# Substitutions in an antibody Fv against a SleB domain protein

The target is a bacterial cell wall hydrolase SleB domain-containing protein.

Target sequence: MTINYKSAPDIAARTAWGEARGEGAPGMQAVLNVVANRAAQPCWWGRSILSVCLKAEQFSCWNENDPNREKLLAVTEADPEFVTASSLAESLVAGTLADITGGADHYYSAFIAAPGWTIGRKPTAHIGHQLFYRLGPYGRALEASA

Starting Fv: VH: QVQLQESGPGLVKPSETLSLTCTVSGFSVSNYYWHWVRQAPGKGLEWLGVIAFGRKTKYNTPFTSRLTISVDTSKNQFSLKLSSVTAADTAVYYCAREYSSYLDHWGQGTLVTVSS VL: EIVLTQSPDFQSVTPKEKVTITCRASQSVYDYLHWYQQKPDQSPKLLIKHASTLHSGIPSRFSGSGSGTDFTLTINSLEAEDAATYYCQQGRQAPMTFGQGTKLEIK

A model of the two together, with the target as the first chain:
């Protein structure tokens, strides 16, 4: 899948909007906190805000078959939630976005069954319909060996 | 100027399926969380379930076997079906939009009476 | 599930008095606690969001406070039009739950 890249703030805004536009500003901020925390510790999930957001299978709103994808590609500042997402993304890129997730680098929607990587762990934040976790770069590998 | 309006039959026979539709204007049904909440006469508010903008659903535990919430994006509507109804399902049914965990837009409500 | 318990169930009050309604959650909901007003034969109307933020168009005599498990809705100078049933609602987790309601009547 080839995405026509714009800028890191634009892709981050679209990621927050696609993942959390119904959660309000705190929910979109929390998604961007995960992006920032991943970008600050480069590993399998990417090395930059841009590459973290676009990592295959990590933010489902970018998946080809996701119902949000067409809206995600088309959304503009006419959408008030996208204006909020854009403002939060600017703060992310500037390094001024406060972390409300307790350093989370993973999350999942409460609308799905809890992933195996949550076993034996407590969320660091519960924001809207999403549960946030700090696993570190190798946290999923520990889950697989258990 | 978001408006939500419930529509559907006001009378349903026991054991049949209660079917309601919420017509949304002012916003896309694909962007938010959409809820059904009911209120039996003289009673409090009871949450039934929600459909997310990714089309996943969550239902309140007593209703998981009988309740279906769905969305029709072409008509900008979402719907409720509650099967095997009894007199206990008599209530005013509200549709509502969720933003940031609160319900900021509600329909006017529609009374559904379950009676033979 | 998170149980919300309101107090009182019913209160008869004189206009211009201060009214306080409480909502206690069985576990922390952080600030995902919201207040609604419901007049007879009407749908609920959002008053306060996220514990203390006044919703657009709501008169400033309404205020909210609290976090975690203990929350308060205050009407600082009650008006006749405030006769209604008031509900708290938590949005931290499914199932979304409401308090049992507090009915205010005007003397």
């Amino acid at each position: 899948m080839t995405i026509n890249y714009k800028s890191a703030p634009d892709i981050a805004a679209r990621t927050a909007w696609g993942e959390a536009r119904g959660e309000g500003a705190p929910g979109m901020q929390a998604v961007l906190n995960v992006v920032a925390n991943r970008a600050a510790q480069p590993c399998w999930w990417g090395r930059s805000i841009l590459s973290v957001c676009l990592k295959a299978e990590q933010f489902s709103c970018w998946n080809e078959n996701d119902p949000n994808r067409e809206k995600l590609l088309a959304v503009t500042e006419a959408d008030p939630e996208f204006v909020t997402a854009s403002s939060l993304a600017e703060s992310l890129v500037a390094g001024t976005l406060a972390d409300i997730t307790g350093g989370a680098d993973h999350y999942y929607s409460a609308f799905i069954a809890a992933p195996g990587w949550t076993i034996g762990r407590k969320p660091t934040a519960h924001i809207g319909h999403q549960l946030f976790y700090r696993l570190g770069p190798y946290g999923r590998a520990l889950e697989a060996s258990a | 100027q978001v408006q939500l309006q419930e529509s559907g039959p006001g009378l349903v026979k026991p054991s049949e399926t209660l079917s309601l539709t919420c017509t949304v204007s002012g916003f896309s049904v694909s962007n938010y969380y959409w809820h059904w909440v009911r209120q039996a006469p003289g009673k409090g508010l009871e949450w039934l379930g929600v459909i997310a903008f990714g089309r996943k659903t969550k239902y309140n535990t007593p209703f998981t076997s009988r309740l279906t919430i769905s969305v029709d994006t072409s008509k900008n509507q979402f719907s409720l079906k509650l099967s095997s109804v009894t007199a206990a399902d008599t209530a005013v049914y509200y549709c509502a939009r969720e933003y940031s965990s609160y319900l900021d837009h509600w329909g006017q409500g529609t009374l559904v009476t379950v009676s033979s | 599930e998170i149980v919300l318990t309101q107090s009182p169930d019913f209160q008869s009050v004189t206009p211009k008095e201060k009214v306080t309604i409480t909502c206690r959650a069985s576990q922390s909901v952080y600030d995902y606690l919201h207040w609604y007003q419901q007049k007879p034969d009407q749908s609920p109307k959002l008053l306060i969001k996220h514990a203390s933020t006044l919703h657009s168009g709501i008169p400033s005599r309404f205020s909210g406070s609290g976090s975690g498990t203990d929350f308060t809705l205050t009407i600082n100078s009650l008006e006749a039009e405030d006769a209604a049933t008031y509900y708290c609602q938590q949005g931290r987790q499914a199932p979304m739950t409401f308090g049992q309601g507090t009915k205010l009547e005007i003397k």

HC and LC mark the antibody's heavy and light chains, and numbering is sequential along each chain. The effects on binding described here are estimated from structures that are themselves computed, and none has been tested experimentally.

In the starting model, HC S30, N31 and F53 surround target R21, while HC Y32 and Y99 meet target E81. HC Y33 spans target G22, E23, F111 and H129. Several CDR-H2 residues also contact target F111, HC E98 hydrogen-bonds to target H129, and the LC reaches target H126 and I127. Each variant is compared with the parent sequence, meaning the best design so far.

## HC S100H

HC S100H is computed to be favorable. Serine hydrogen-bonds with the backbone at target G22 and E23, whereas histidine rests against target E23 and P26. HC F53 also gains contact with target E19. The ring probably helps by covering surface that serine cannot reach, and this variant becomes the parent sequence.

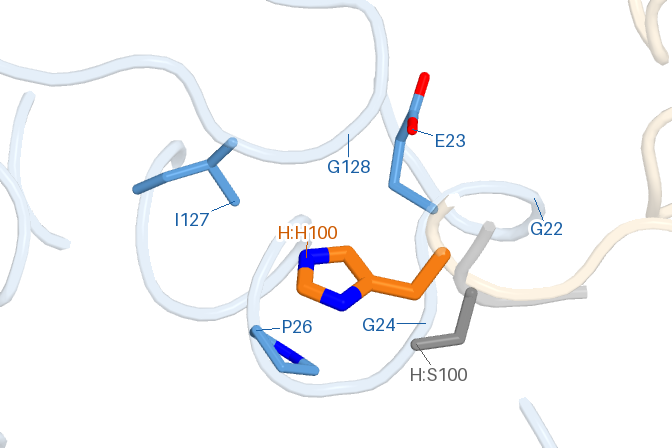
HC S100H near target G22, E23 and P26, with the old side chain gray, the new one orange and target residues blue. Throughout, dashed lines are the polar contacts of just the one model drawn; the text counts only contacts that most of the models share.

## HC Y99A and LC R92Y

Together, HC Y99A and LC R92Y are computed to be strongly unfavorable. In the parent sequence, HC Y99 lies against target G24 and hydrogen-bonds to the target A25 backbone, while LC R92 contacts target H126. The variant cannot be placed reliably, so its contacts are unknown. Losing the HC tyrosine is a plausible cause, though either substitution could contribute.

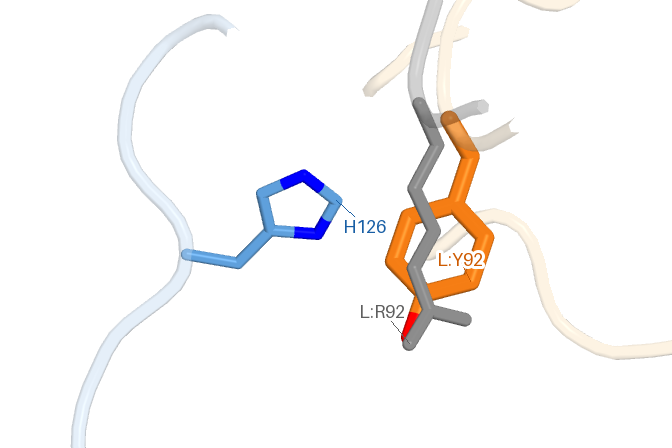
LC R92Y beside target H126.

## HC N31Y and HC F53Y

The computed effect of HC N31Y with HC F53Y is very unfavorable. The asparagine hydrogen-bonds to target R21 and D79, and the phenylalanine lies along target E19 through G22. No dependable complex emerges for the variant. Two enlarged side chains may crowd this region, but their effects cannot be separated.

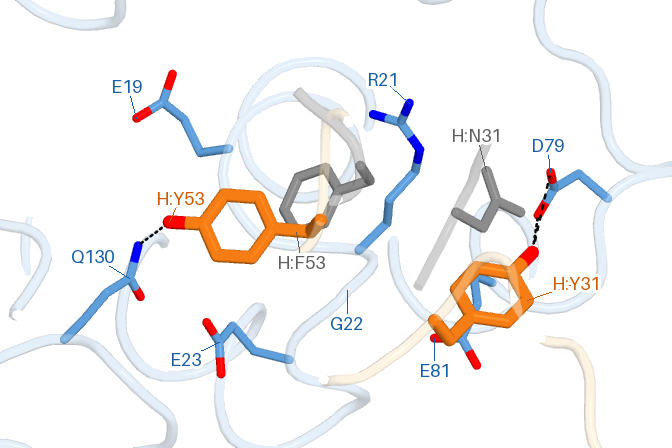
HC N31Y and F53Y with target E19, R21, G22 and D79.

## HC T57I and HC E98Q

Pairing HC T57I with HC E98Q is computed to be highly unfavorable. HC T57 only grazes target F111, while HC E98 hydrogen-bonds to target H129. The variant's binding mode is uncertain. The glutamate's closer involvement makes its replacement the likelier cause, although this pair alone cannot show that.

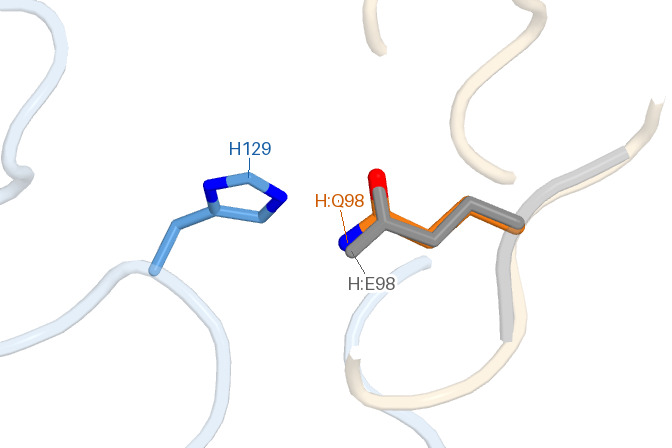
HC E98Q near target H129, overlaid on the parent pose.

## HC S30G and LC Y30F

HC S30G plus LC Y30F is computed to be unfavorable. Glycine keeps the backbone hydrogen bond to target R21 but loses serine's contact with target K71. LC F30 touches target H126 as the tyrosine does. Elsewhere, HC A52 and K56 lose target F111, and HC K58 loses its bond to target A110. A more flexible CDR-H1 might shift the neighboring loop, though neither substitution is isolated.

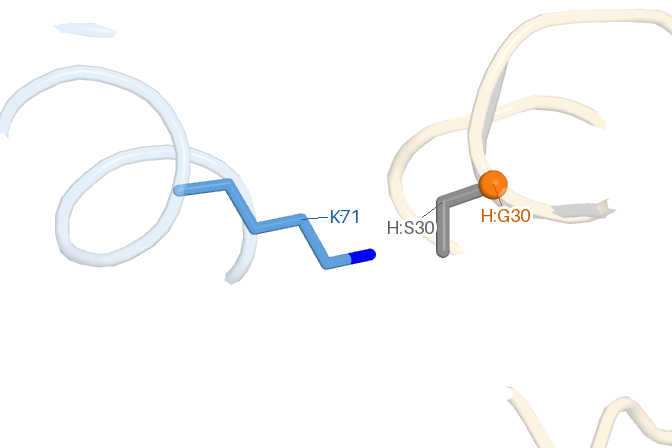
HC S30G beside target K71.

## HC F53L and HC H100S

Combining HC F53L with the reversion HC H100S has an unfavorable computed effect. Of the target stretch E19 through G22, leucine retains only R21. Serine trades histidine's contacts with target E23 and P26 for a backbone hydrogen bond to E23. HC S30 also loses target K71, and LC Y32 loses a bond to target G128. Both side chains shrink, so reduced surface coverage is a reasonable explanation.

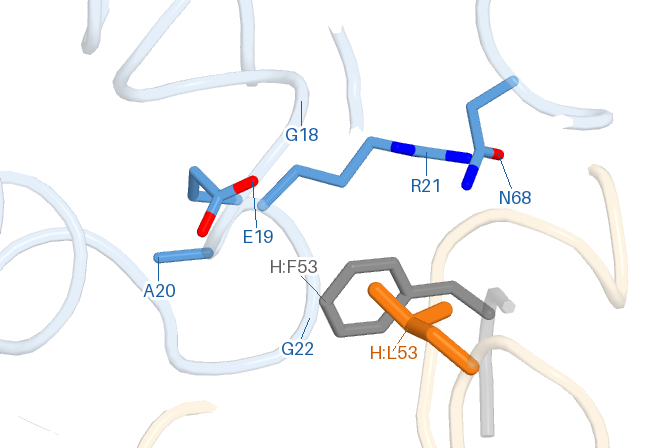
HC F53L with target G18 through G22 and N68.

## HC Y99N

On its own, HC Y99N is computed to be strongly unfavorable. The tyrosine reaches target G24 and A25, but with asparagine the model finds no convincing placement. A short amide can hydrogen-bond, yet it probably lacks the reach and flat surface needed here.

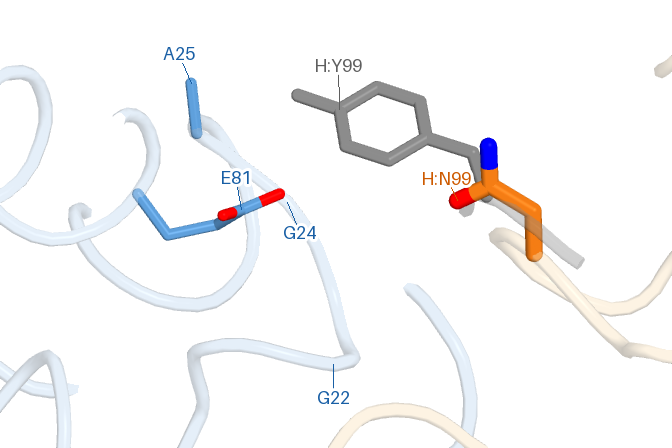
HC Y99N near target G24, A25 and E81.

## HC Y33T

HC Y33T has a large unfavorable computed effect. Tyrosine contacts target G22, E23, F111 and H129 and hydrogen-bonds to E23, linking separate segments of the target. Threonine is presumably too short to span them, and the variant's contacts cannot be assigned.

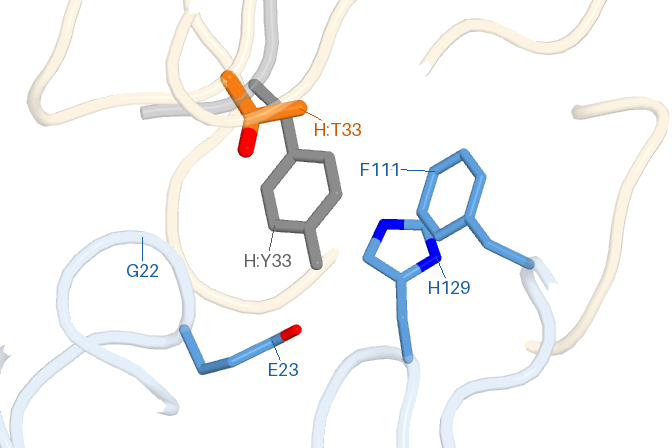
HC Y33T overlaid on the parent pose, with target G22, E23, F111 and H129.

## HC Y32F

The substitution HC Y32F is computed to be very unfavorable. Tyrosine touches and hydrogen-bonds to target E81, while the phenylalanine variant has no trustworthy docking. Only the hydroxyl is removed, which suggests that donating a hydrogen bond to this carboxylate matters greatly.

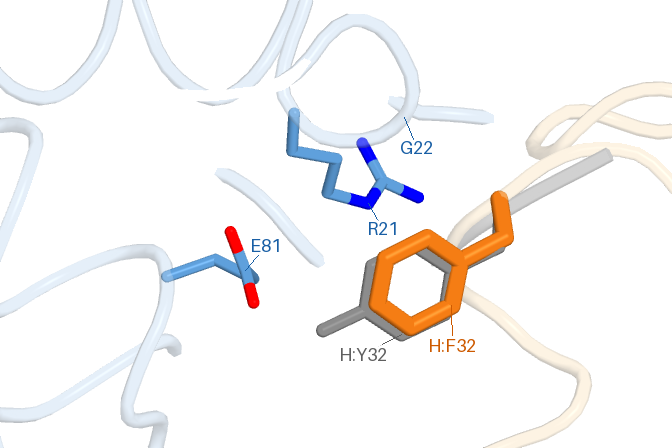
HC Y32F with target R21, G22 and E81.

## HC E98N and HC Y99N

HC E98N with HC Y99N is computed to be highly unfavorable. The original residues engage target H129 and target G24 and A25, respectively, and the new arrangement is unresolved. Since HC Y99N is already very damaging alone, this says little about asparagine at HC 98.

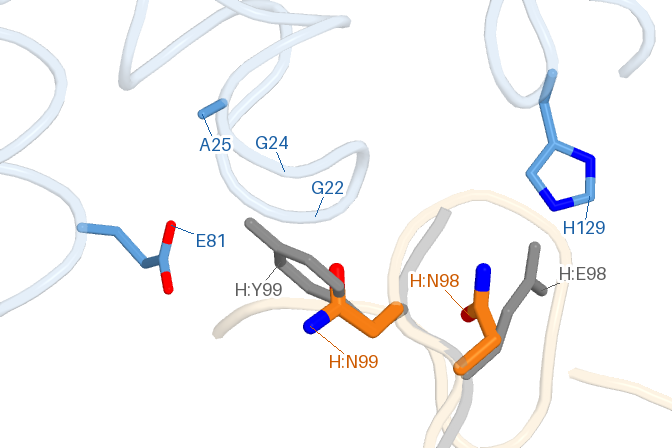
HC E98N and Y99N overlaid on the parent pose, near target G24, A25, E81 and H129.

## LC G91F and LC R92D

The pair LC G91F and LC R92D is computed to be favorable. Glycine makes no consistent contact, whereas phenylalanine sits against target H129. Aspartate touches and hydrogen-bonds to target H126, which arginine bonds through its backbone. HC A52 loses contact with target F111. An aromatic ring against one histidine and a carboxylate beside the other could each help, so the credit stays with the pair. Both enter the parent sequence.

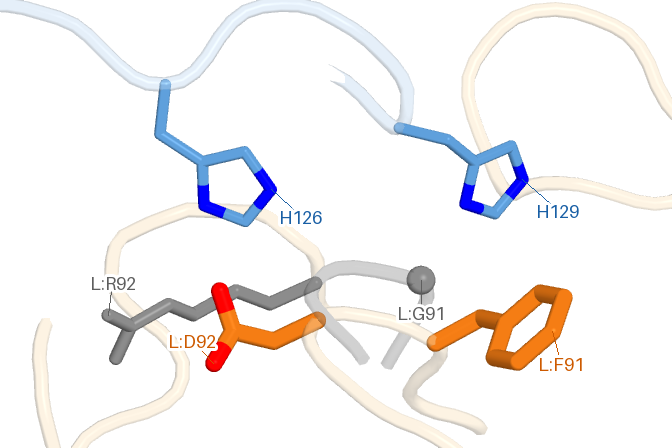
LC G91F and R92D with target H126 and H129.

## HC K58V

HC K58V is computed to be roughly neutral. Valine keeps the contact with target F111 but gives up the hydrogen bond to the target A110 backbone. HC V50 loses target F111, and HC F53 exchanges target E19 and A20 for P67, N68 and K71. The lysine's bond may be dispensable, or the new contacts may offset its loss. The parent sequence keeps lysine.

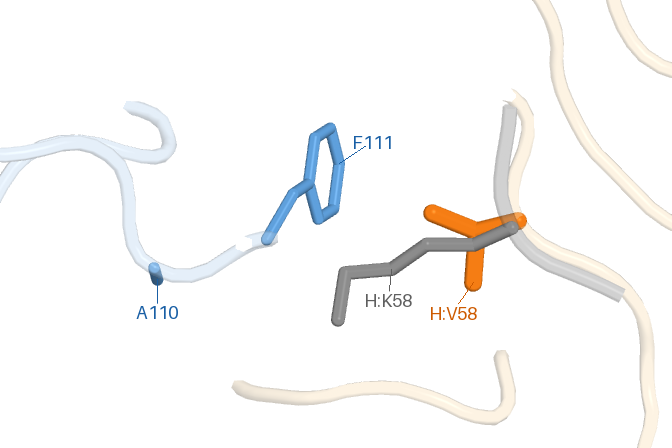
HC K58V beside target A110 and F111.

## HC E98Q

Made alone, HC E98Q is computed to be strongly unfavorable. Glutamate hydrogen-bonds to target H129, and glutamine leaves the complex poorly defined. Their sizes are similar, so the histidine probably favors a charged acceptor. This substitution would be enough to account for the earlier result with HC T57I.

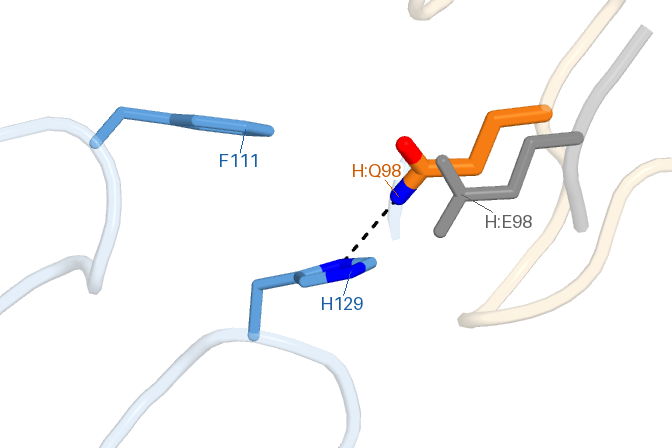
HC E98Q with target F111 and H129.

## HC S30D and HC R55G

The computed effect of HC S30D with HC R55G is favorable. Aspartate preserves the backbone hydrogen bond to target R21 and adds a salt bridge to target K71. HC R55 places a positive charge near that same lysine, while glycine makes no persistent contact. Added attraction and relieved repulsion may both contribute, and both substitutions are kept.

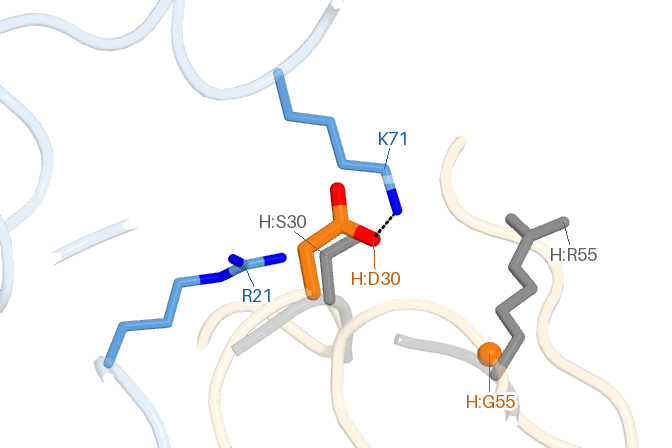
HC S30D and R55G near target R21 and K71.

## The design with HC S30D, R55G, S100H and LC G91F, R92D

This last variant is the best overall. It is computed to be far more favorable than the starting Fv, and its interface is modeled with confidence.

Final Fv: VH: QVQLQESGPGLVKPSETLSLTCTVSGFSVDNYYWHWVRQAPGKGLEWLGVIAFGGKTKYNTPFTSRLTISVDTSKNQFSLKLSSVTAADTAVYYCAREYHSYLDHWGQGTLVTVSS VL: EIVLTQSPDFQSVTPKEKVTITCRASQSVYDYLHWYQQKPDQSPKLLIKHASTLHSGIPSRFSGSGSGTDFTLTINSLEAEDAATYYCQQFDQAPMTFGQGTKLEIK

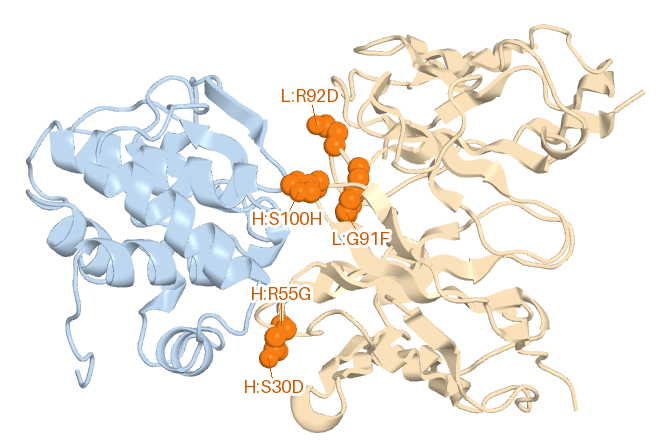
The final complex, with the target pale blue, the Fv pale orange and side chains that differ from the start as orange spheres.

The predictions favor a core of tyrosines at HC 32, 33 and 99, plus glutamate at HC 98 facing target H129. HC Y32 appears to need its hydroxyl for target E81, which HC Y99 also hydrogen-bonds in the final model. Histidine is preferred to serine at HC 100, near target P26.

Paired substitutions suggest, less firmly, keeping HC N31 and F53 around target R21, placing an aromatic ring at LC 91 and aspartate at LC 92 by the target histidines, and offering target K71 an acid at HC 30 with no positive charge at HC 55. HC 58 tolerates valine. The models argue against shortening the core tyrosines, removing the HC Y32 hydroxyl or neutralizing HC E98.